Biochemist: The target is a bacterial Activator of Hsp90 ATPase homologue 1/2-like C-terminal domain-containing protein.

Its sequence: MQHSVQLHRIFQAPLSRVYRAFVDPHALVKWMAPHGFIVQIEQFEPVVNGQYKIAFCNLSTGKCHGFHGQYLEVIPEQRLRYQDEFDSPDLPGLIQVTIEFKAVSVGTEVWIQQDNLPDAIPVDGCYLGWQECLDLLSLLVTPDIPDE

The starting minibinder: MTKEERIEKLLKMASHRPKEKVEKIAKKLLDYAEEKGIDPSEMTLDQYLEATKKLGLNLYDRVVQEIYDFFIFEGRY

In silico complex, binder last:
Amino acid sequence: MQHSVQLHRIFQAPLSRVYRAFVDPHALVKWMAPHGFIVQIEQFEPVVNGQYKIAFCNLSTGKCHGFHGQYLEVIPEQRLRYQDEFDSPDLPGLIQVTIEFKAVSVGTEVWIQQDNLPDAIPVDGCYLGWQECLDLLSLLVTPDIPDE
Amino acid sequence: MTKEERIEKLLKMASHRPKEKVEKIAKKLLDYAEEKGIDPSEMTLDQYLEATKKLGLNLYDRVVQEIYDFFIFEGRY
Repeated sequence: MQHSVQLHRIFQAPLSRVYRAFVDPHALVKWMAPHGFIVQIEQFEPVVNGQYKIAFCNLSTGKCHGFHGQYLEVIPEQRLRYQDEFDSPDLPGLIQVTIEFKAVSVGTEVWIQQDNLPDAIPVDGCYLGWQECLDLLSLLVTPDIPDE
Repeated sequence: MTKEERIEKLLKMASHRPKEKVEKIAKKLLDYAEEKGIDPSEMTLDQYLEATKKLGLNLYDRVVQEIYDFFIFEGRY
């Protein structure tokens, strides 16, 4: 009934490094876009009641698709929950995203739930977009590079 | 859902991955689940980790992870 997406991924990385990738805007720009897009961050305050304003900009056409949101819950290294809304009036409604983090024996377990997607957004496409982002996140967080 | 139906739906959801690799790994995991009497939609992390170890699969492989993801969220896509 509800337009929603759920994902699970294990990252070969410590919980603190995986969590930081979600709350540090310099890390976020490295992974938080589907393939073919880059990220522009205008505002990013990952604290309870903090707001964000982000756009995915298409490399082929130059067109940017903006969205904004507000954090409802920020529990470091455990949970992020926020509301999200597309800037376009053609994609109305408040999306809710919940991200849960857990240290496990083989790395960091991440659960993602995205609810109340606009009807115009195909669930299959949204799922694919998340998986593409998570591939980039894995590339970002997996290396354990010593400082020398 | 039958093994064939699960694989068919998985190939649609993972269309950006090599089809032969997806089919091969999915069949291994589904056969393992059947042998152990595990419902794929209820496979726990511990059961999945054991399956990957027994089957010689790389847990961190993107296809392996997407197949587990698809199992536990069956019917939600």

Structural biologist: Every structure and effect on binding here comes from computation rather than experiment.

Biochemist: Round one makes binder changes D69Q and F73I. D69 hydrogen-bonds to target Y127, Q131 and the H8 backbone; F73 lies against target Q6, L7, H8 and W111. What happens?

Structural biologist: The variant ranks worse, so the start remains our reference. Its placement is too uncertain to read contacts from, and neither change can be blamed alone.

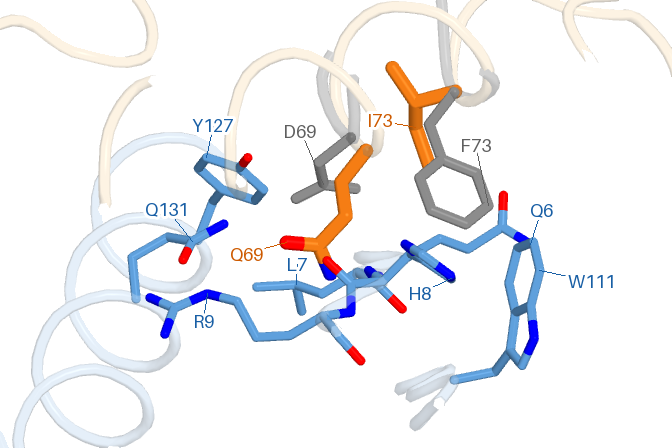
D69Q and F73I are laid onto the earlier pose, old side chains gray and new orange, with target residues including H8, W111 and Y127 in blue. Dashes in these pictures mark polar contacts in a single prediction; a bond that most other predictions lack is treated as absent in the text.

Biochemist: What about R17F with L45H? Loop residue R17 forms a salt bridge with target D135 near target R9; L45, in helix 3, touches target I10 and V104.

Structural biologist: The modelled interaction gets stronger, making this the reference. F17 has no steady partner, while H45 keeps both contacts, adds target V106 and hydrogen-bonds to target E109. That bond, or less repulsion from R9, may help.

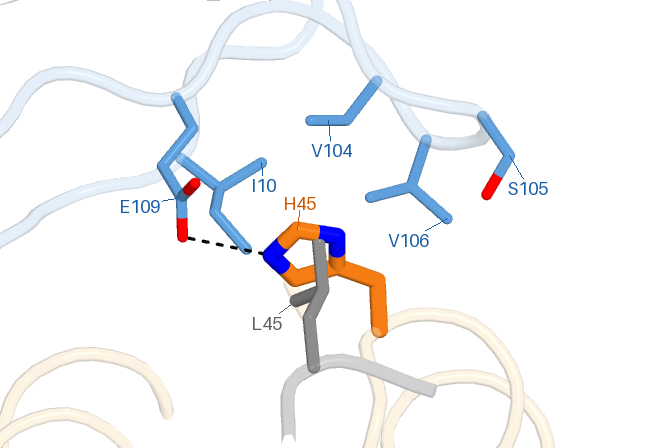
L45H is shown with target I10, V104, V106 and E109.

Biochemist: And Y60E with R62Q? Loop residue Y60 covers target I10, F11 and Q12 and bonds to the V106 backbone; R62 meets target Q131, E132 and D135.

Structural biologist: That is a far poorer predicted binder. E60 hydrogen-bonds to target S138 and the Q12 backbone, and Q62 only grazes the target. The new bonds probably cannot replace the lost packing.

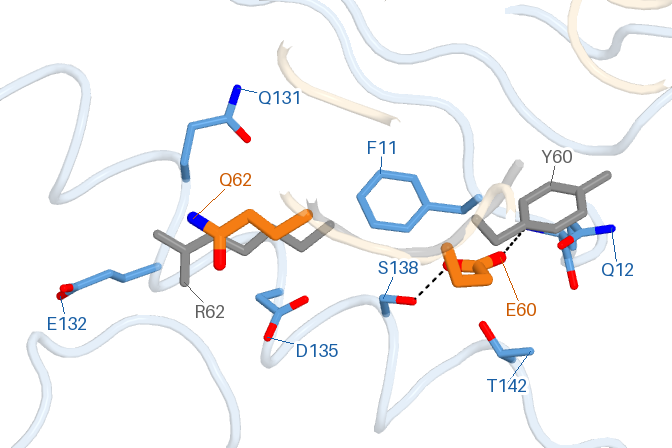
Y60E and R62Q appear with target F11, Q12, D135 and S138.

Biochemist: Suppose Y60Q comes with L49S, where the helix 3 leucine touches target V106?

Structural biologist: It is less likely to bind, by the model. Q60 bonds to target S138 and the I10 backbone, while S49 hardly reaches V106. Again, losing the aromatic ring may be costly.

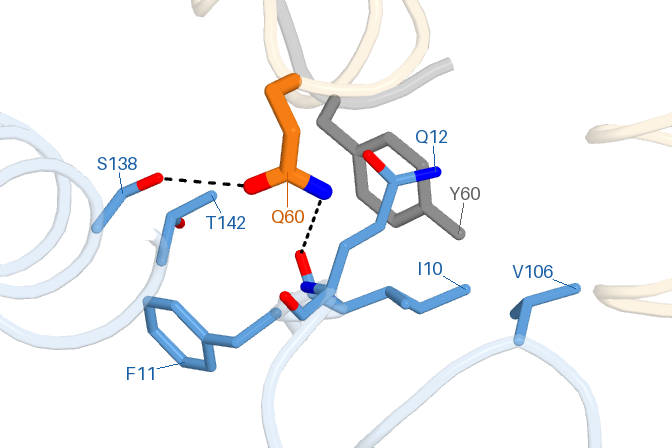
Y60Q is drawn with target I10, Q12, V106 and S138.

Biochemist: Next come two loop changes, H16Q and Y77F. H16 touches target L128 and bonds to target E132; Y77 rests on target Y127.

Structural biologist: Together they are predicted to weaken binding greatly. Q16 merely brushes L128, and F77 has no lasting contact. Losing either attachment could be responsible.

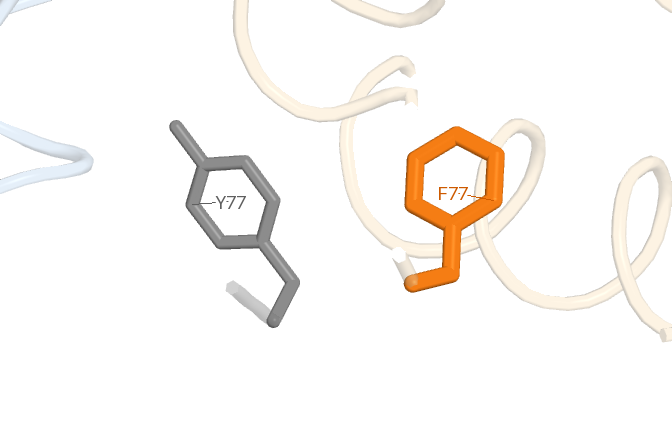
Y77F is shown with the old binder laid onto the new pose and no target residue close enough to draw.

Biochemist: What does D69Q do alone? Here the helix 4 aspartate touches target L7 and hydrogen-bonds to target H8 and Y127.

Structural biologist: It ranks far worse, with no reliable pose. Perhaps this version of the interface cannot accommodate the longer, neutral side chain, but there are no contacts to show why.

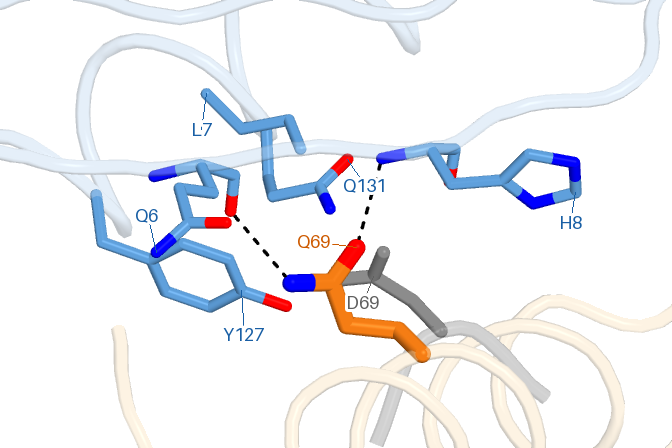
D69Q appears with target L7, H8 and Y127.

Biochemist: And R62Y, replacing the helix 4 arginine beside target Q131, E132 and D135?

Structural biologist: It is a better predicted binder and becomes the reference. Y62 lies against D135. A flat ring may suit this helix surface, though the contacts don't clearly explain the gain.

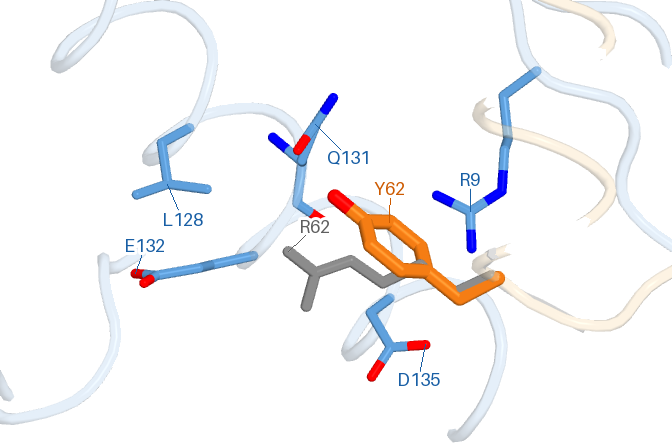
R62Y is shown with target Q131, E132 and D135.

Biochemist: Round eight pairs H45I with L49A. H45 touches target I10, V104 and V106 and bonds to E109; L49 also touches V106.

Structural biologist: The pair ranks better, and both are kept. I45 fits against target I10, V104 and E109, while A49 scarcely meets V106. Isoleucine plausibly suits this largely nonpolar patch. Elsewhere, binder Y77 gains a backbone bond to target Q6 and packing against target D124 and Y127.

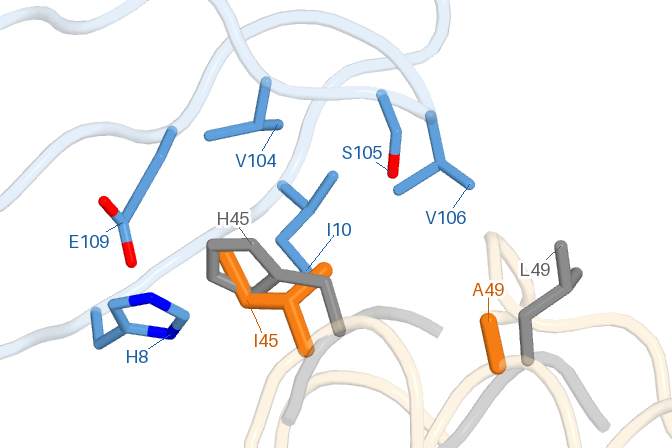
H45I and L49A appear with target I10, V104, V106 and E109.

Biochemist: How about E66D and Y68R in helix 4? E66 contacts target Q131, and Y68 covers target H8 and I10.

Structural biologist: The modelled interaction gets much weaker. D66 bonds to target Y127 and R68 to H8, but the old packing disappears, as does binder Y77's backbone bond. Those losses probably outweigh the gains.

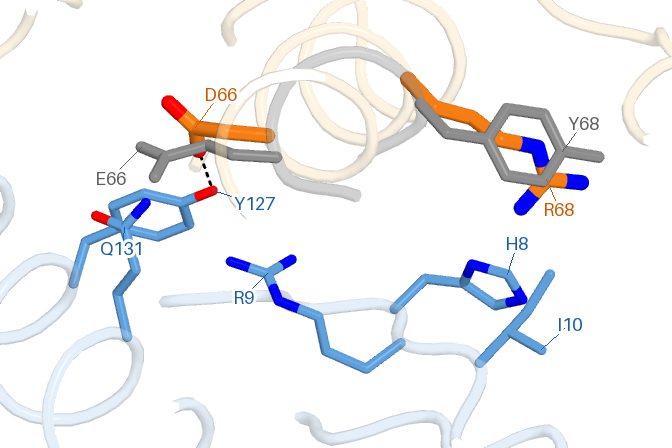
E66D and Y68R are drawn with target H8, I10, Y127 and Q131.

Biochemist: And Y77W? The terminal tyrosine now touches target V5, V123, D124 and Y127, besides its backbone bond.

Structural biologist: That design is far less likely to bind, by the model. W77 retains only Y127, suggesting the larger ring fits this site poorly.

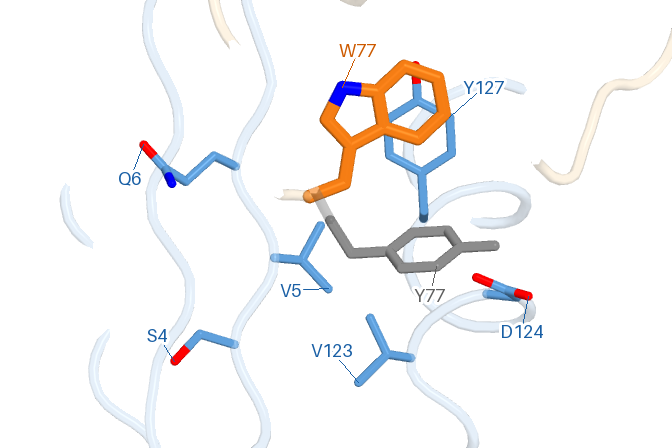
Y77W is shown with target V5, Q6, V123, D124 and Y127.

Biochemist: Next are Y62D and F73Y. Y62 rests on target D135 and bonds to its backbone; F73 contacts target Q6, L7, H8 and W111.

Structural biologist: They rank worse. D62 forms a salt bridge with target R9 but sits near the negative D135, and Y73 loses H8. Either repulsion or the added hydroxyl could be the cost.

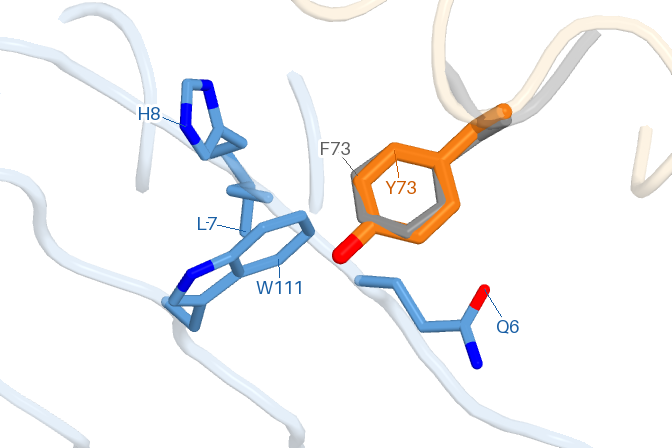
F73Y appears with target Q6, L7, H8 and W111.

Biochemist: What about F17R with D69Q? F17 just grazes target D135, while D69 bonds to target Y127 and the H8 backbone.

Structural biologist: They are predicted to strengthen binding, and both enter the reference. R17 regains the D135 salt bridge and bonds to target Q131. Q69 bonds to the target's Q6 and H8 backbones, Y127 and Q131, linking strand and helix. Since D69Q fared badly earlier, its value seems to depend on the surrounding binder residues; this round cannot separate it from F17R.

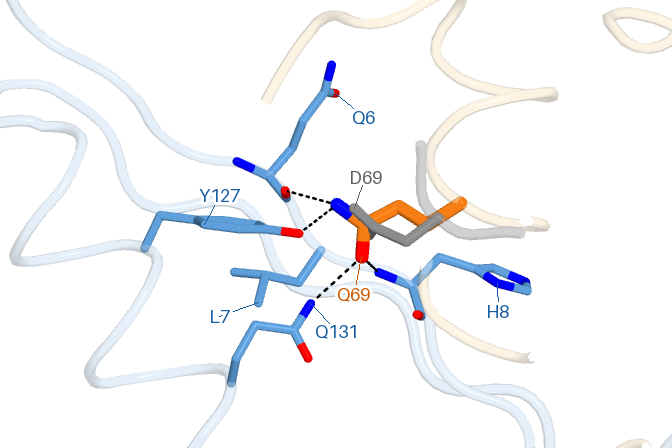
D69Q is drawn with target Q6, H8, Y127 and Q131.

Biochemist: Then Q69N at that linking position, plus L10A in helix 1, where the leucine has no stable target contact?

Structural biologist: The result is a poorer predicted binder. A10 has no partner either, and N69 keeps only the H8 backbone bond and L7 contact with the target. Asparagine is probably too short to span the site, though L10A could affect the binder's fold.

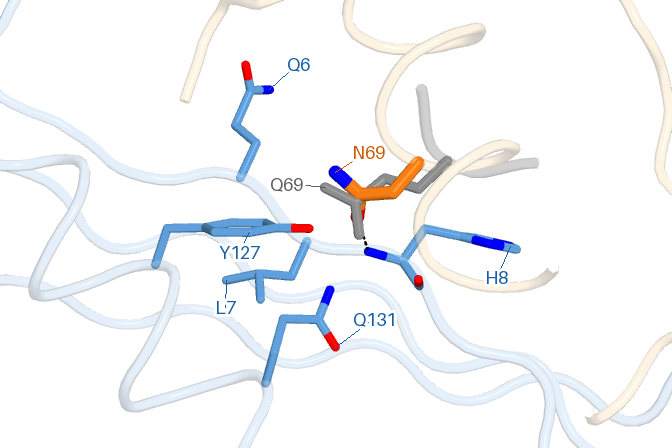
Q69N is shown with target Q6, L7, H8, Y127 and Q131.

Biochemist: And M13F with I72T? M13, in helix 1, touches target Y127; I72, in helix 4, meets target H8 and W111.

Structural biologist: The modelled interaction gets weaker. F13 still touches Y127, but T72 loses both partners, so the smaller, polar threonine is the likelier cause.

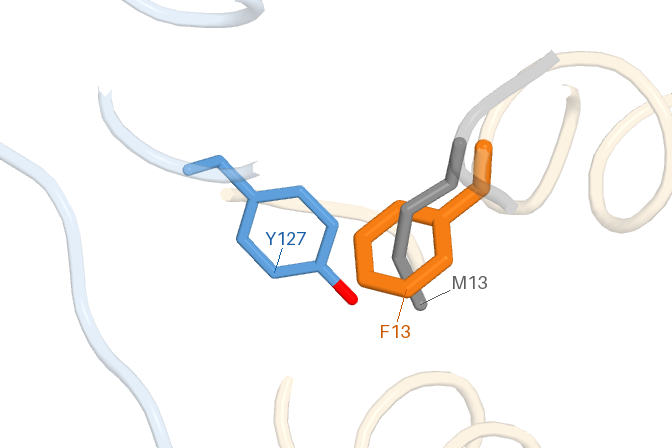
M13F appears beside target Y127.

Biochemist: What of E66K and F73L? E66 now bonds to target Y127 and touches Q131; F73 still covers target Q6, L7, H8 and W111.

Structural biologist: They rank far worse. K66 hardly reaches Y127, and L73 loses L7 and H8. Lysine cannot accept a hydrogen bond as glutamate does, and leucine lacks a broad face; both may matter.

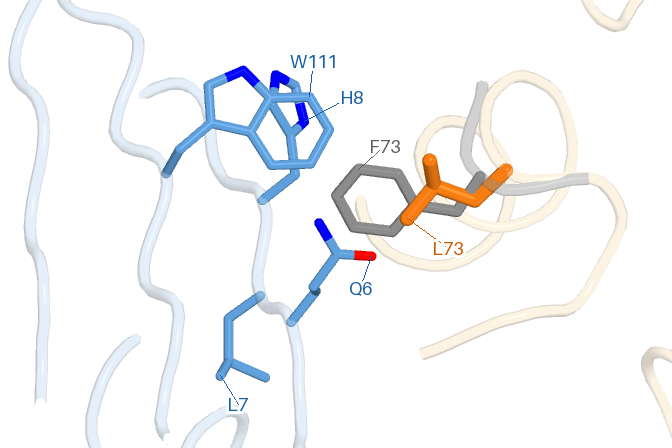
F73L is drawn with target Q6, L7, H8 and W111.

Biochemist: And Y60N with Q65I? Y60 contacts target F11, Q12 and V106; Q65 touches target R9 and I10 and bonds to the I10 backbone.

Structural biologist: Binding is predicted to weaken sharply. N60 keeps only Q12, adding a hydrogen bond, while I65 keeps the packing without the bond. Losing bonds to the target backbone at both V106 and I10 probably contributes.

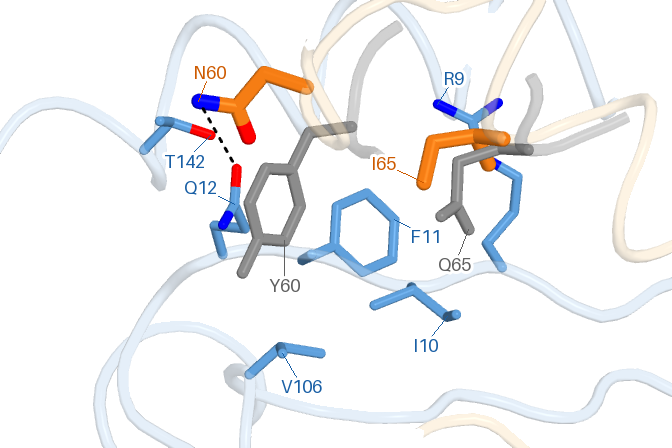
Y60N and Q65I appear with target R9, I10, Q12 and V106.

Biochemist: What about D46E, where the helix 3 aspartate hydrogen-bonds to target S105?

Structural biologist: It ranks about the same, so the reference keeps D46. E46 only skims S105, suggesting that bond matters little.

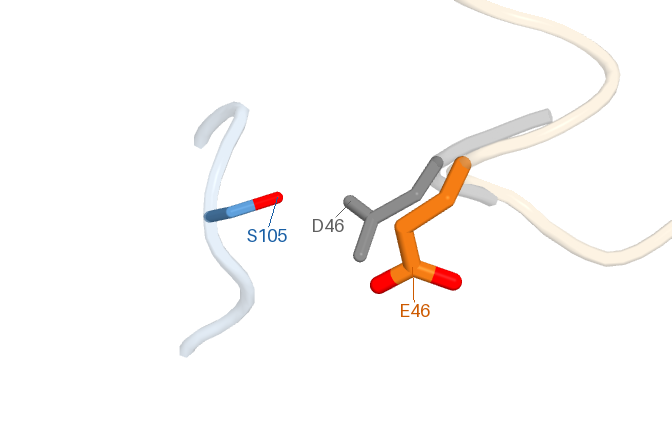
D46E is shown beside target S105.

Biochemist: Which design comes out best overall?

Structural biologist: The round twelve design, which ranks far better than the start and has a confidently predicted interface. It carries L45I, L49A, R62Y and D69Q, with arginine back at 17.

Its sequence: MTKEERIEKLLKMASHRPKEKVEKIAKKLLDYAEEKGIDPSEMTIDQYAEATKKLGLNLYDYVVQEIYQFFIFEGRY

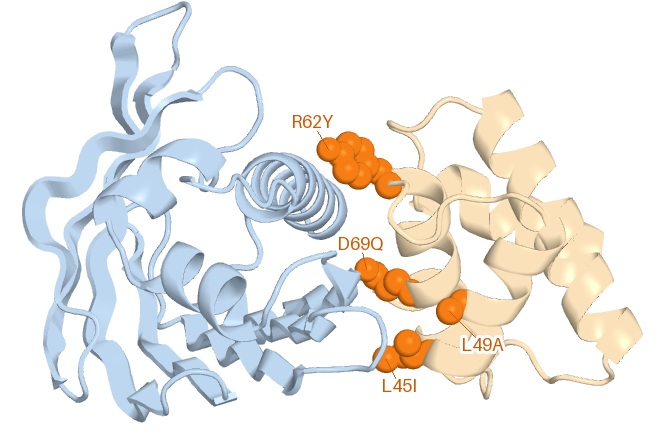
The whole final complex has the target in pale blue and the binder in pale orange, with side chains differing from the start as orange spheres.

Biochemist: So what does this target want from a binder?

Structural biologist: The predictions favor a binder whose helix 4 joins the target's Q6 to I10 strand with its Y127 to D135 helix. On the binder, that means glutamines at 65 and 69 for backbone hydrogen bonds, glutamate at 66, and packing from Y62, Y68, I72 and F73. Around that helix, they favor nonpolar I45, tyrosines at 60 and 77, and, alongside Q69, arginine at 17.

They disfavor tryptophan at 77 and, generally, shortening the polar side chains or trading aromatic packing for polar contacts. Most of these preferences come from paired changes, so individual credit is uncertain, and Q69 is favored only in the setting of the later design.